# Designing a minibinder for a tRNA-binding domain-containing protein

The target is a tRNA-binding domain-containing protein from Bacteria candidate phyla.

Target sequence: MIKQAISHTDFEKLDLRVGRVVDCQAPEWSDKLLEFTVDFGDEFGKKTVLAGVKKYFQPDFFQGRLFVFIVNLAERKMGQGVSQGMMLMVDEAEKPIPLEITEPAAEGSVIR

Starting binder sequence: MSLEEKVKEYMEKFEIAQKIKPSPESLELVEELMEILTSKKAVKFLVELRKEDKEAFKYVYGKYRAAMQRLYRLHSKIKKIIKELAKQ

Predicted complex (target, then binder):
């Protein structure tokens, strides 16, 4: 079922960016979370993002690769960490699928 | 510098990245290559190559992505090694 229509102005409120995972850790305090350090370029710098994907991926799977993020979510406390955004993924029942950028793009590039 | 010469130069950097040992003495080289390969100049080269020769681009970009992944994995591993040595 498709969600209710929104205006283009509503969509423009989302800040979607290309980010490079420069580090990924499996924090000892969580059974479920991976902790990403993500580079969004010089202006935005590096941000911390947490995602409940620990059972599906080894941390080094992500390092050096480009993915799609929303960067303007309010910060969320998640366990003992704080998440400053969200990595976008296909919500697949067997395993979430991260949205990888597979052609050249700079960190921090706008997605629209 | 010609596009063909740029390809050769970047391909050499990718080969170097694949041969780096994960030791503290490699950190400077790893960071240097990371800076070069994430630069605006490097992105511009890849975009130019894609525009000019799609088949060469597919090959070169595959090597670029592999090099980038290895460099970031090396960087994380080397930082951990240095941190552990500092605790001793």
């Amino acid at each position: 079922m498709i969600k209710q229509a929104i205006s283009h102005t509503d969509f423009e409120k989302l800040d979607l960016r290309v980010g490079r995972v420069v580090d990924c850790q499996a924090p000892e305090w969580s059974d479920k979370l991976l902790e990403f350090t993500v580079d969004f370029g010089d202006e935005f710098g590096k941000k911390t993002v947490l995602a409940g994907v620990k059972k599906y991926f080894q941390p080094d799977f992500f390092q050096g690769r480009l993915f799609v993020f929303i960067v303007n979510l309010a910060e969320r406390k998640m366990g003992q960490g704080v998440s400053q955004g969200m990595m976008l993924m296909v919500d697949e029942a067997e395993k979430p699928i991260p949205l990888e950028i597979t052609e050249p793009a700079a960190e921090g590039s706008v997605i629209r | 510098m010609s596009l063909e010469e740029k390809v050769k130069e970047y391909m050499e950097k990718f080969e170097i990245a694949q041969k780096i040992k994960p030791s503290p003495e490699s950190l400077e080289l790893v960071e240097e290559l990371m800076e070069i390969l994430t630069s605006k100049k490097a992105v511009k080269f890849l975009v130019e190559l894609r525009k000019e020769d799609k088949e060469a681009f597919k090959y070169v970009y595959g090597k670029y992505r592999a090099a980038m992944q290895r460099l970031y994995r090396l960087h994380s591993k080397i930082k951990k090694i240095i941190k552990e040595l500092a605790k001793q």

All structures and binding effects described here are computed predictions, not measurements.

## Design 1: R50V and S76N

What is the verdict on R50V with S76N, relative to the starting binder as parent?

Result: Unfavourable, with much weaker predicted binding. In the parent, Arg50 on helix 3 forms a salt bridge with the target's Glu103, and Ser76 on helix 4 hydrogen-bonds to the target's Asp23 and Gln63. Valine cannot pair with a charge, which may contribute, but the model cannot place this design reliably, so its contacts are unknown.

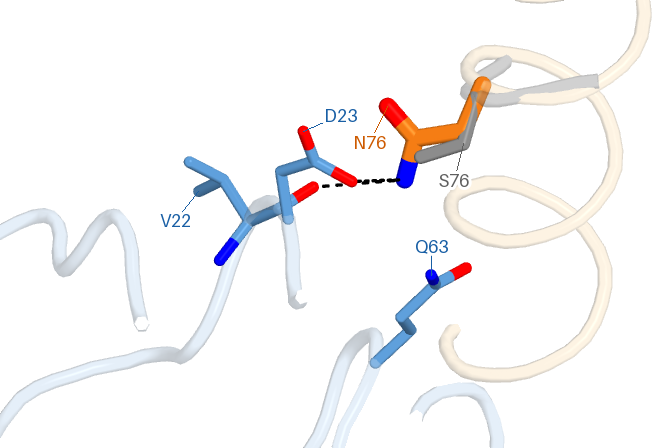
S76N near the target's Val22, Asp23 and Gln63, with the old side chain in gray, the new one in orange and target residues in blue. In every panel, a dashed line is a polar contact in that particular model; the discussion ignores those that don't recur across predictions.

## Design 2: M68Y and R73Y

How do M68Y and R73Y affect binding?

Result: Negatively, and by a large predicted margin. On helix 4, the parent's Met68 rests against the target's Arg20, while Arg73 holds the target's Asp60 through a salt bridge and a backbone hydrogen bond. Two bulky rings may fit poorly where flexible chains sat, although no dependable bound structure emerges to confirm this.

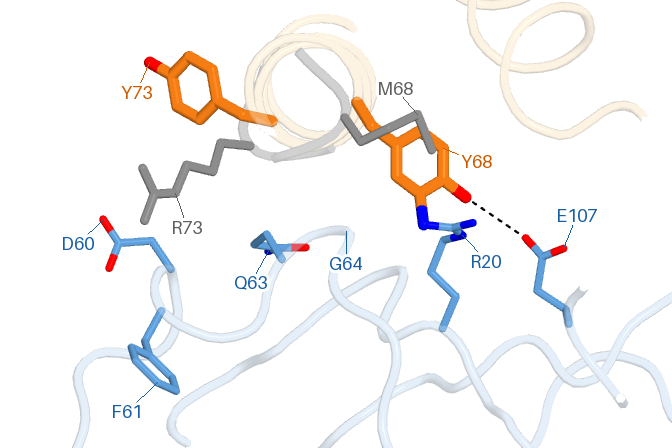
M68Y and R73Y with the target's Arg20, Asp60, Phe61 and Gln63.

## Design 3: Q69H and K80R

How does the design carrying Q69H and K80R compare with the parent in affinity?

Result: It is predicted to outperform the parent, and it becomes the new parent. Gln69 on helix 4 hydrogen-bonds to the backbone of the target's Phe61 and leans on the target's Arg65. His69 instead packs against Phe61 and bonds to the backbone of Gln63, while the binder's Arg73 loses its backbone bond to Asp60. Lys80 only grazes the target and Arg80 finds no lasting partner. Histidine, a ring that can both pack and hydrogen-bond, is therefore the likelier contributor, though it is not tested alone.

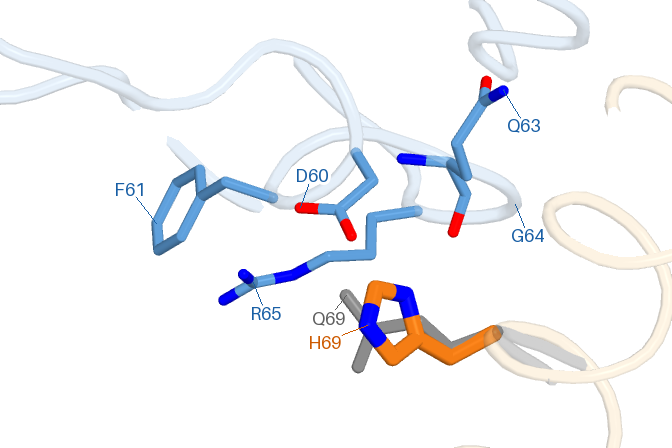
Q69H beside the target's Phe61, Gln63 and Arg65.

## Design 4: L46Y and S76R

Is binding preserved with L46Y and S76R?

Result: No, predicted binding falls sharply. Tyr46 on helix 3 touches the target's Pro104, as leucine does. Arg76 trades serine's bonds to the target's Asp23 and Gln63 for one to the Cys24 backbone. The binder's Tyr64 gains a hydrogen bond to Arg20, but Met68 loses its packing there and His69 loses both its contacts. The larger side chains may shift how helix 4 sits.

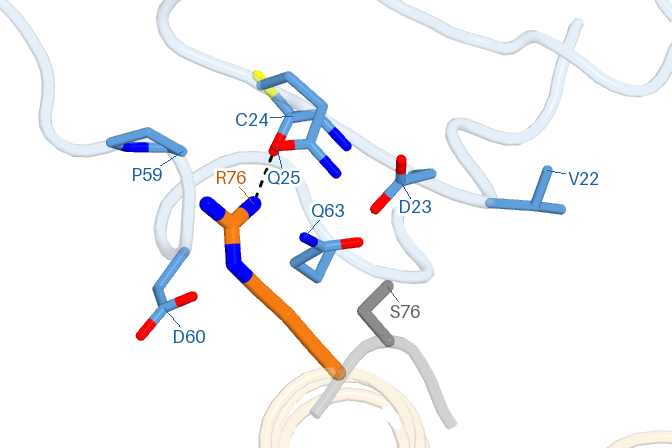
S76R among the target's Asp23, Cys24, Asp60 and Gln63.

## Design 5: Y64V and S76N

Before Y64V and S76N go on an order sheet, do they hurt binding?

Result: Yes, predicted binding suffers badly. Tyr64 on helix 4 only brushes the target's Arg20, and valine makes no stable contact. Asn76 keeps serine's hydrogen bonds and adds one to the backbone of the target's Val22, while the binder's Val43 gains packing on Pro104 and Ala105. These contacts do not explain the loss. One possibility is that valine and asparagine, both relatively poor helix formers, unsettle helix 4.

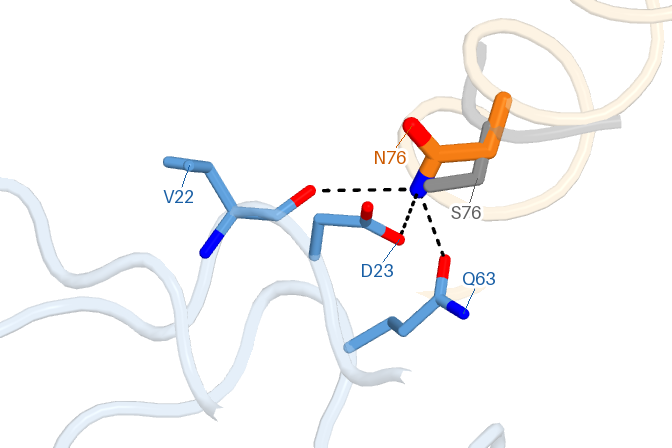
S76N next to the target's Val22, Asp23 and Gln63.

## Design 6: V43L, V47Y and E84A

What is the verdict on V43L, V47Y and E84A together?

Result: Favourable. Predicted binding improves, and all three mutations are carried forward. On helix 3, the parent's Val43 has no steady partner and Val47 scarcely reaches the target's Pro104. Leu43 now lies against the target's Pro104, Ala105 and Ala106, and Tyr47 also packs on the proline. Position 84 stays clear of the interface. Longer side chains covering this nonpolar loop plausibly explain the gain, but their shares cannot be separated.

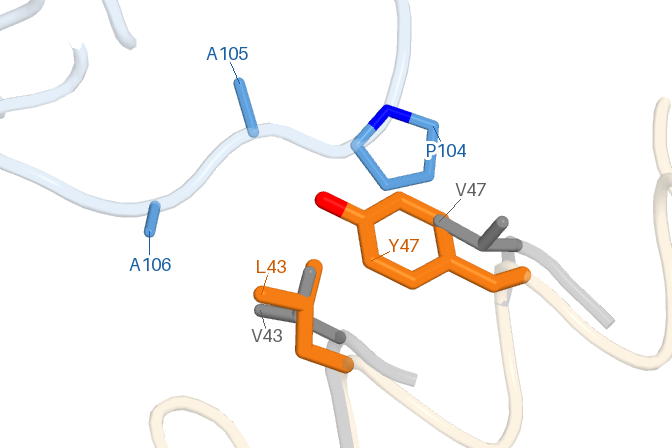
V43L and V47Y at the target's Pro104, Ala105 and Ala106.

## Design 7: L46Y and Y61F

How is binding affected by L46Y and Y61F?

Result: Negatively, with a clear predicted decline. The binder's Phe61, on helix 4, keeps tyrosine's packing on the target's Thr102, Glu103 and Pro104, but lacks the hydroxyl that bonds to the Glu103 backbone. Tyr46 still touches Pro104, and the binder's Tyr64 again bonds to Arg20. The missing hydroxyl may matter, but L46Y also appears in design 4 and is just as plausible a cause.

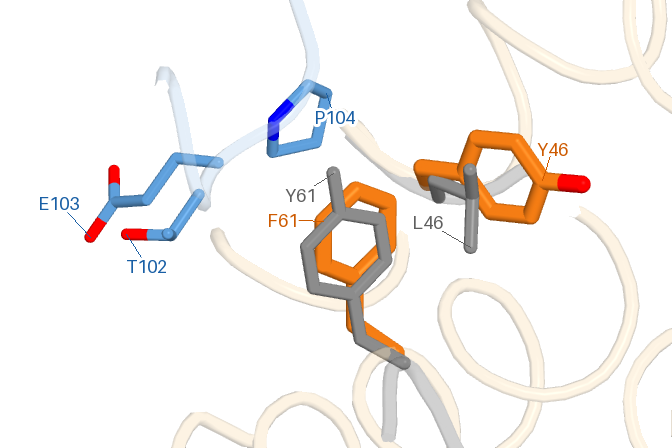
Y61F and L46Y beside the target's Thr102, Glu103 and Pro104.

## Design 8: R50Y and M68S

How does the affinity of the R50Y and M68S design compare with the parent's?

Result: It is predicted to fall far short. Tyr50 gives up the salt bridge to the target's Glu103 and gains nothing in return. Ser68, much shorter than methionine, only skims the target's Arg20 and Gly64. The binder's Arg65 also comes close to the target's own Arg65, pairing like charges. Lost attraction, lost packing and added repulsion could all contribute.

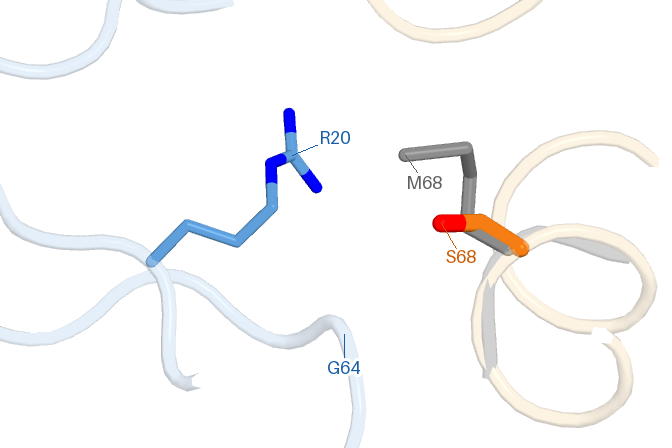
M68S near the target's Arg20 and Gly64.

## Design 9: R65L, Y72K and S76A

Is binding preserved with R65L, Y72K and S76A?

Result: No, it is greatly reduced in the prediction. On the parent's helix 4, Arg65 pairs with the target's Glu100 and packs on Thr102, Tyr72 spreads across the target's Arg20, Val22, Gln63 and Gly64, and Ser76 supplies hydrogen bonds. The mutations remove a charge, a broad ring and a hydroxyl at once. With no trustworthy bound structure, the damage cannot be assigned to any one.

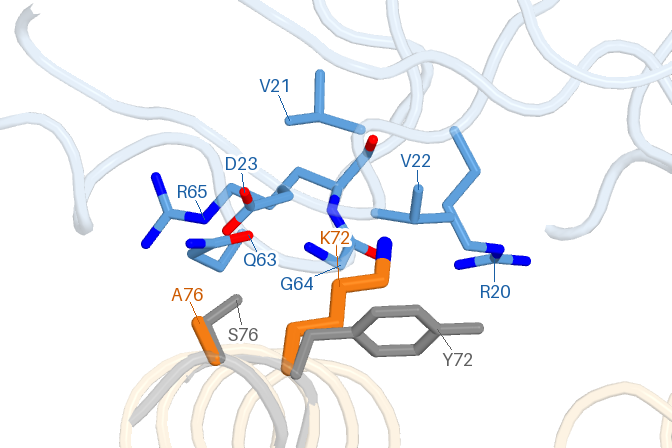
Y72K and S76A, laid onto the parent's pose, near the target's Arg20, Val22, Asp23 and Gln63.

## Design 10: F57V, M68P and R73E

Would F57V, M68P and R73E harm binding?

Result: Yes, severely, according to the prediction. Val57 on helix 4 loses phenylalanine's contact with the target's Pro104. Pro68 hardly reaches the target's Arg20, and proline tends to disrupt helices. Glu73 turns the salt bridge with the target's Asp60 into a meeting of negative charges, and Ser76 loses its bond to Asp23. New contacts, including a salt bridge from the binder's Lys40 to the target's Asp42, apparently cannot compensate.

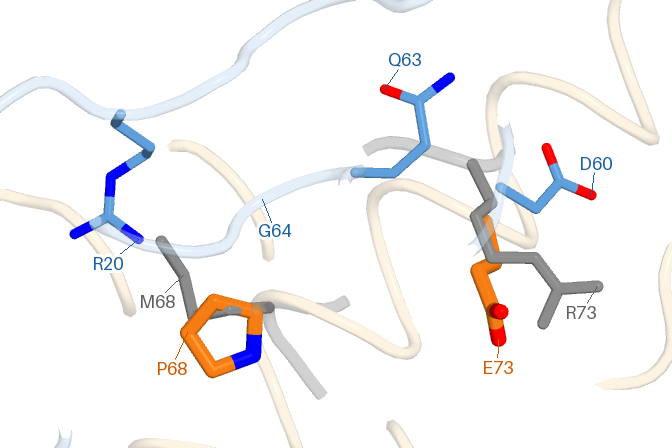
R73E and M68P with the target's Arg20, Asp60, Gln63 and Gly64.

## Design 11: Y61V and S76K

What is the verdict on Y61V with S76K?

Result: Neutral. Predicted binding is about the same, and the parent is kept. Of tyrosine's contacts, Val61 retains only the packing on the target's Pro104. Lys76 replaces serine's bonds with a hydrogen bond to the target's Cys24 backbone, packing on Gln63 and a salt bridge to Asp60, which the binder's Arg73 relinquishes. Gains may offset losses here. Neither Tyr61 nor Ser76 appears indispensable, which cautions against blaming design 7 on the hydroxyl alone.

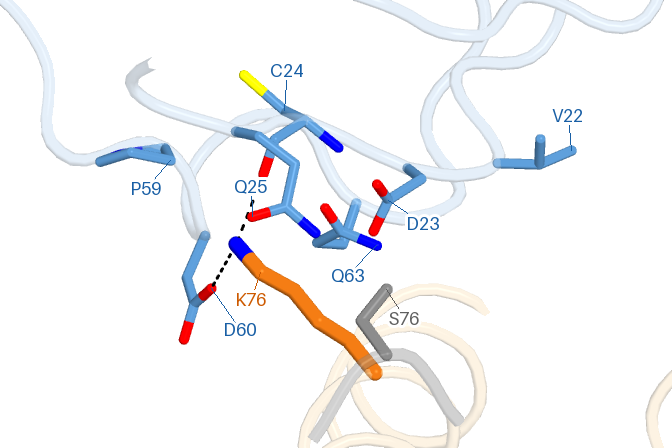
S76K among the target's Asp23, Cys24, Asp60 and Gln63.

## Design 12: Y47K and R73V

How do Y47K and R73V affect binding?

Result: Positively in the prediction, making this design the new parent. Lys47 packs on the target's Pro104 as tyrosine does, presumably through the hydrocarbon part of its side chain. Val73 keeps arginine's packing on the target's Asp60 and Gln63 without the salt bridge. No new contact at either position explains the gain, but that bridge is evidently dispensable, perhaps because exposed charges are already well satisfied by water.

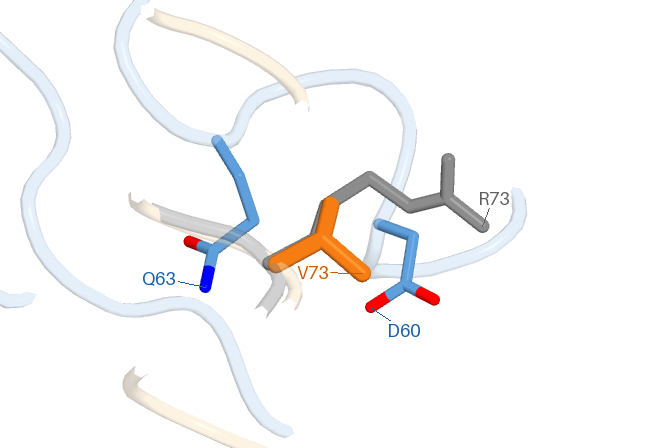
R73V against the target's Asp60 and Gln63.

## Design 13: K47D, F57I and V73I

How does the design with K47D, F57I and V73I compare with the parent?

Result: Its predicted affinity falls well short, by a large margin. Short, charged Asp47 loses contact with the target's Pro104, Ile57 barely reaches it, and the binder's Leu43 slips off Pro104 and Ala105. Ile73 touches the same target residues as valine. The loss therefore more likely comes from uncovering the proline loop than from position 73.

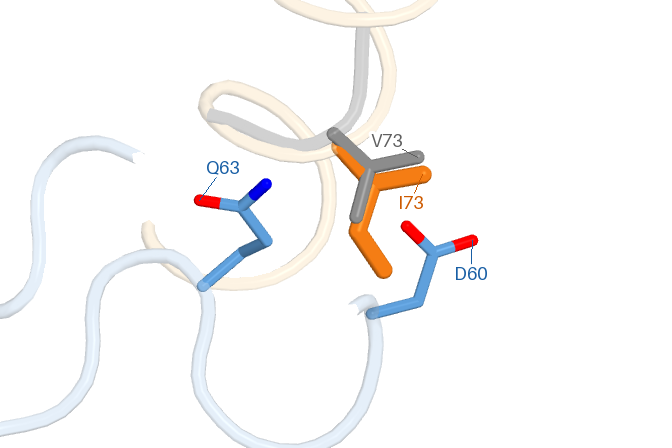
V73I beside the target's Asp60 and Gln63.

## Design 14: H69S, Y72E and V73H

Is binding preserved with H69S, Y72E and V73H?

Result: No, predicted binding is far weaker. In the parent, these three helix 4 residues cover the target's Arg20, Val22, Asp60, Phe61, Gln63 and Gly64. Serine and glutamate lack the rings that pack there, and histidine is bulkier than valine. As in design 9, which also replaces Tyr72, the model finds no convincing placement. This suggests that the tyrosine is an anchor, although neither design isolates it.

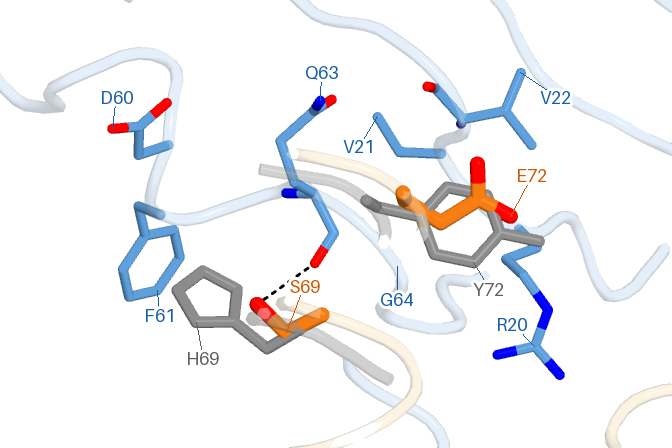
Y72E and H69S near the target's Arg20, Val22, Phe61 and Gln63.

## Design 15: E28K and K44R

Before ordering E28K with K44R, should one expect any harm to binding?

Result: No, the pair is predicted to be essentially neutral, and the parent stays. Position 28 on helix 2 and position 44 on helix 3 make no sustained target contact before or after mutation. That is probably why even a charge reversal matters so little.

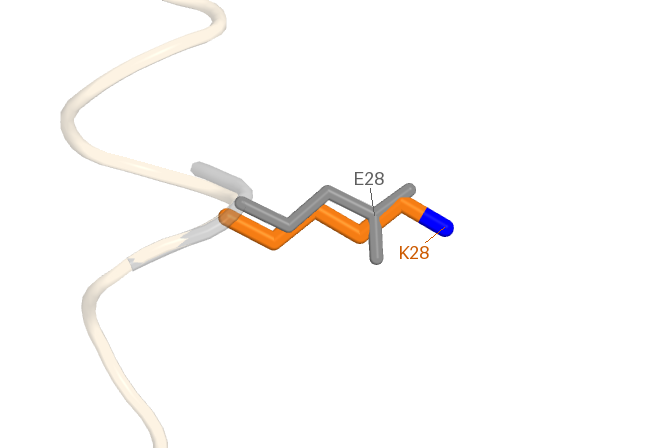
E28K, with no target residue close enough to draw.

## Design 16: K13V and Q18M

What is the verdict on K13V and Q18M?

Result: Neutral, with predicted binding nearly unchanged and the parent retained. Both mutations put nonpolar side chains on helix 1, where neither the old nor the new residues engage the target. Added hydrophobicity presumably offers little without a surface to pack against.

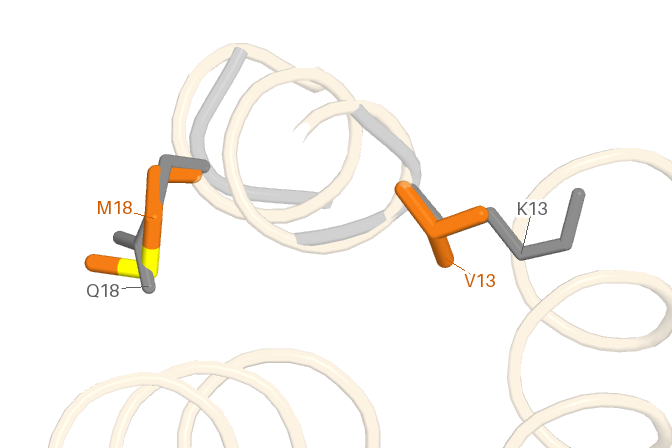
K13V and Q18M, with no target residue near enough to be shown.

## Design 17: F57Y and R65I

How is binding affected by F57Y and R65I?

Result: Negatively, with plainly weaker predicted binding. Tyr57 preserves the ring's contact with the target's Pro104. Ile65 loses both the salt bridge to the target's Glu100 and the packing on Thr102, and the binder's Tyr61 loses its bond to the Glu103 backbone. Removing arginine is the likelier cause, though the added hydroxyl at 57 could also disturb this region.

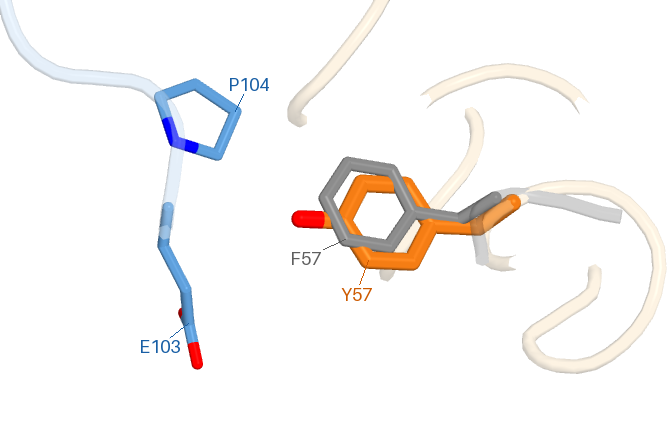
F57Y near the target's Glu103 and Pro104.

## The final design and what the target wants

Design 12 is the best overall and is predicted to bind far better than the starting binder, with a confidently modelled interface. Relative to the start, it carries V43L, V47K, Q69H, R73V, K80R and E84A.

Final binder sequence: MSLEEKVKEYMEKFEIAQKIKPSPESLELVEELMEILTSKKALKFLKELRKEDKEAFKYVYGKYRAAMHRLYVLHSKIKRIIKALAKQ

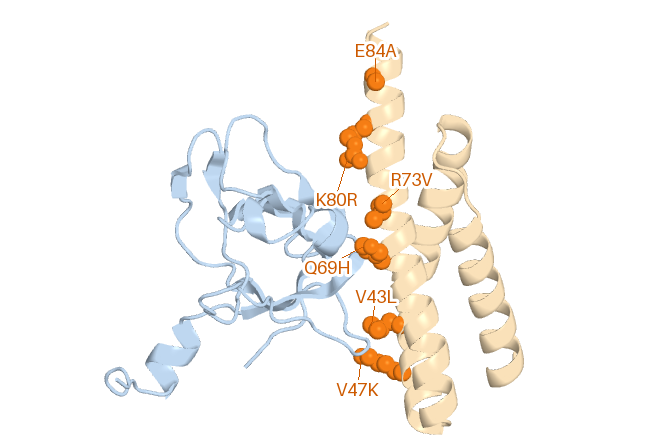
The whole final complex, with the target in pale blue, the binder in pale orange and side chains that differ from the start as orange spheres.

The predictions favour covering two regions of the target, though mutations always come in groups, so preferences at single positions remain inferences. At the target's loop around Pro104, they favour nonpolar packing from Leu43, Leu46, Phe57 and Tyr61, plus a side chain at 47 large enough to reach the proline, such as lysine or tyrosine. Beside these, the binder's Arg50 and Arg65 supply positive charges for the target's Glu103 and Glu100.

In the second region, the predictions favour flexible Met68 against the target's Arg20, His69 against Phe61, and aromatic Tyr72 across Arg20, Val22, Gln63 and Gly64. Compact Val73 suffices at Asp60. Ser76 provides a hydrogen bond to Asp23, while lysine there is tolerated alongside Y61V.

The predictions argue against shrinking the residues around Pro104 at positions 47 and 57, removing either charge-paired arginine, placing an acid next to Asp60, putting proline in helix 4 or replacing Tyr72. Tyrosine at 46 and asparagine at 76 appear only in designs with weaker predicted binding. The mutations tried away from the interface, at 13, 18, 28 and 44, make little predicted difference.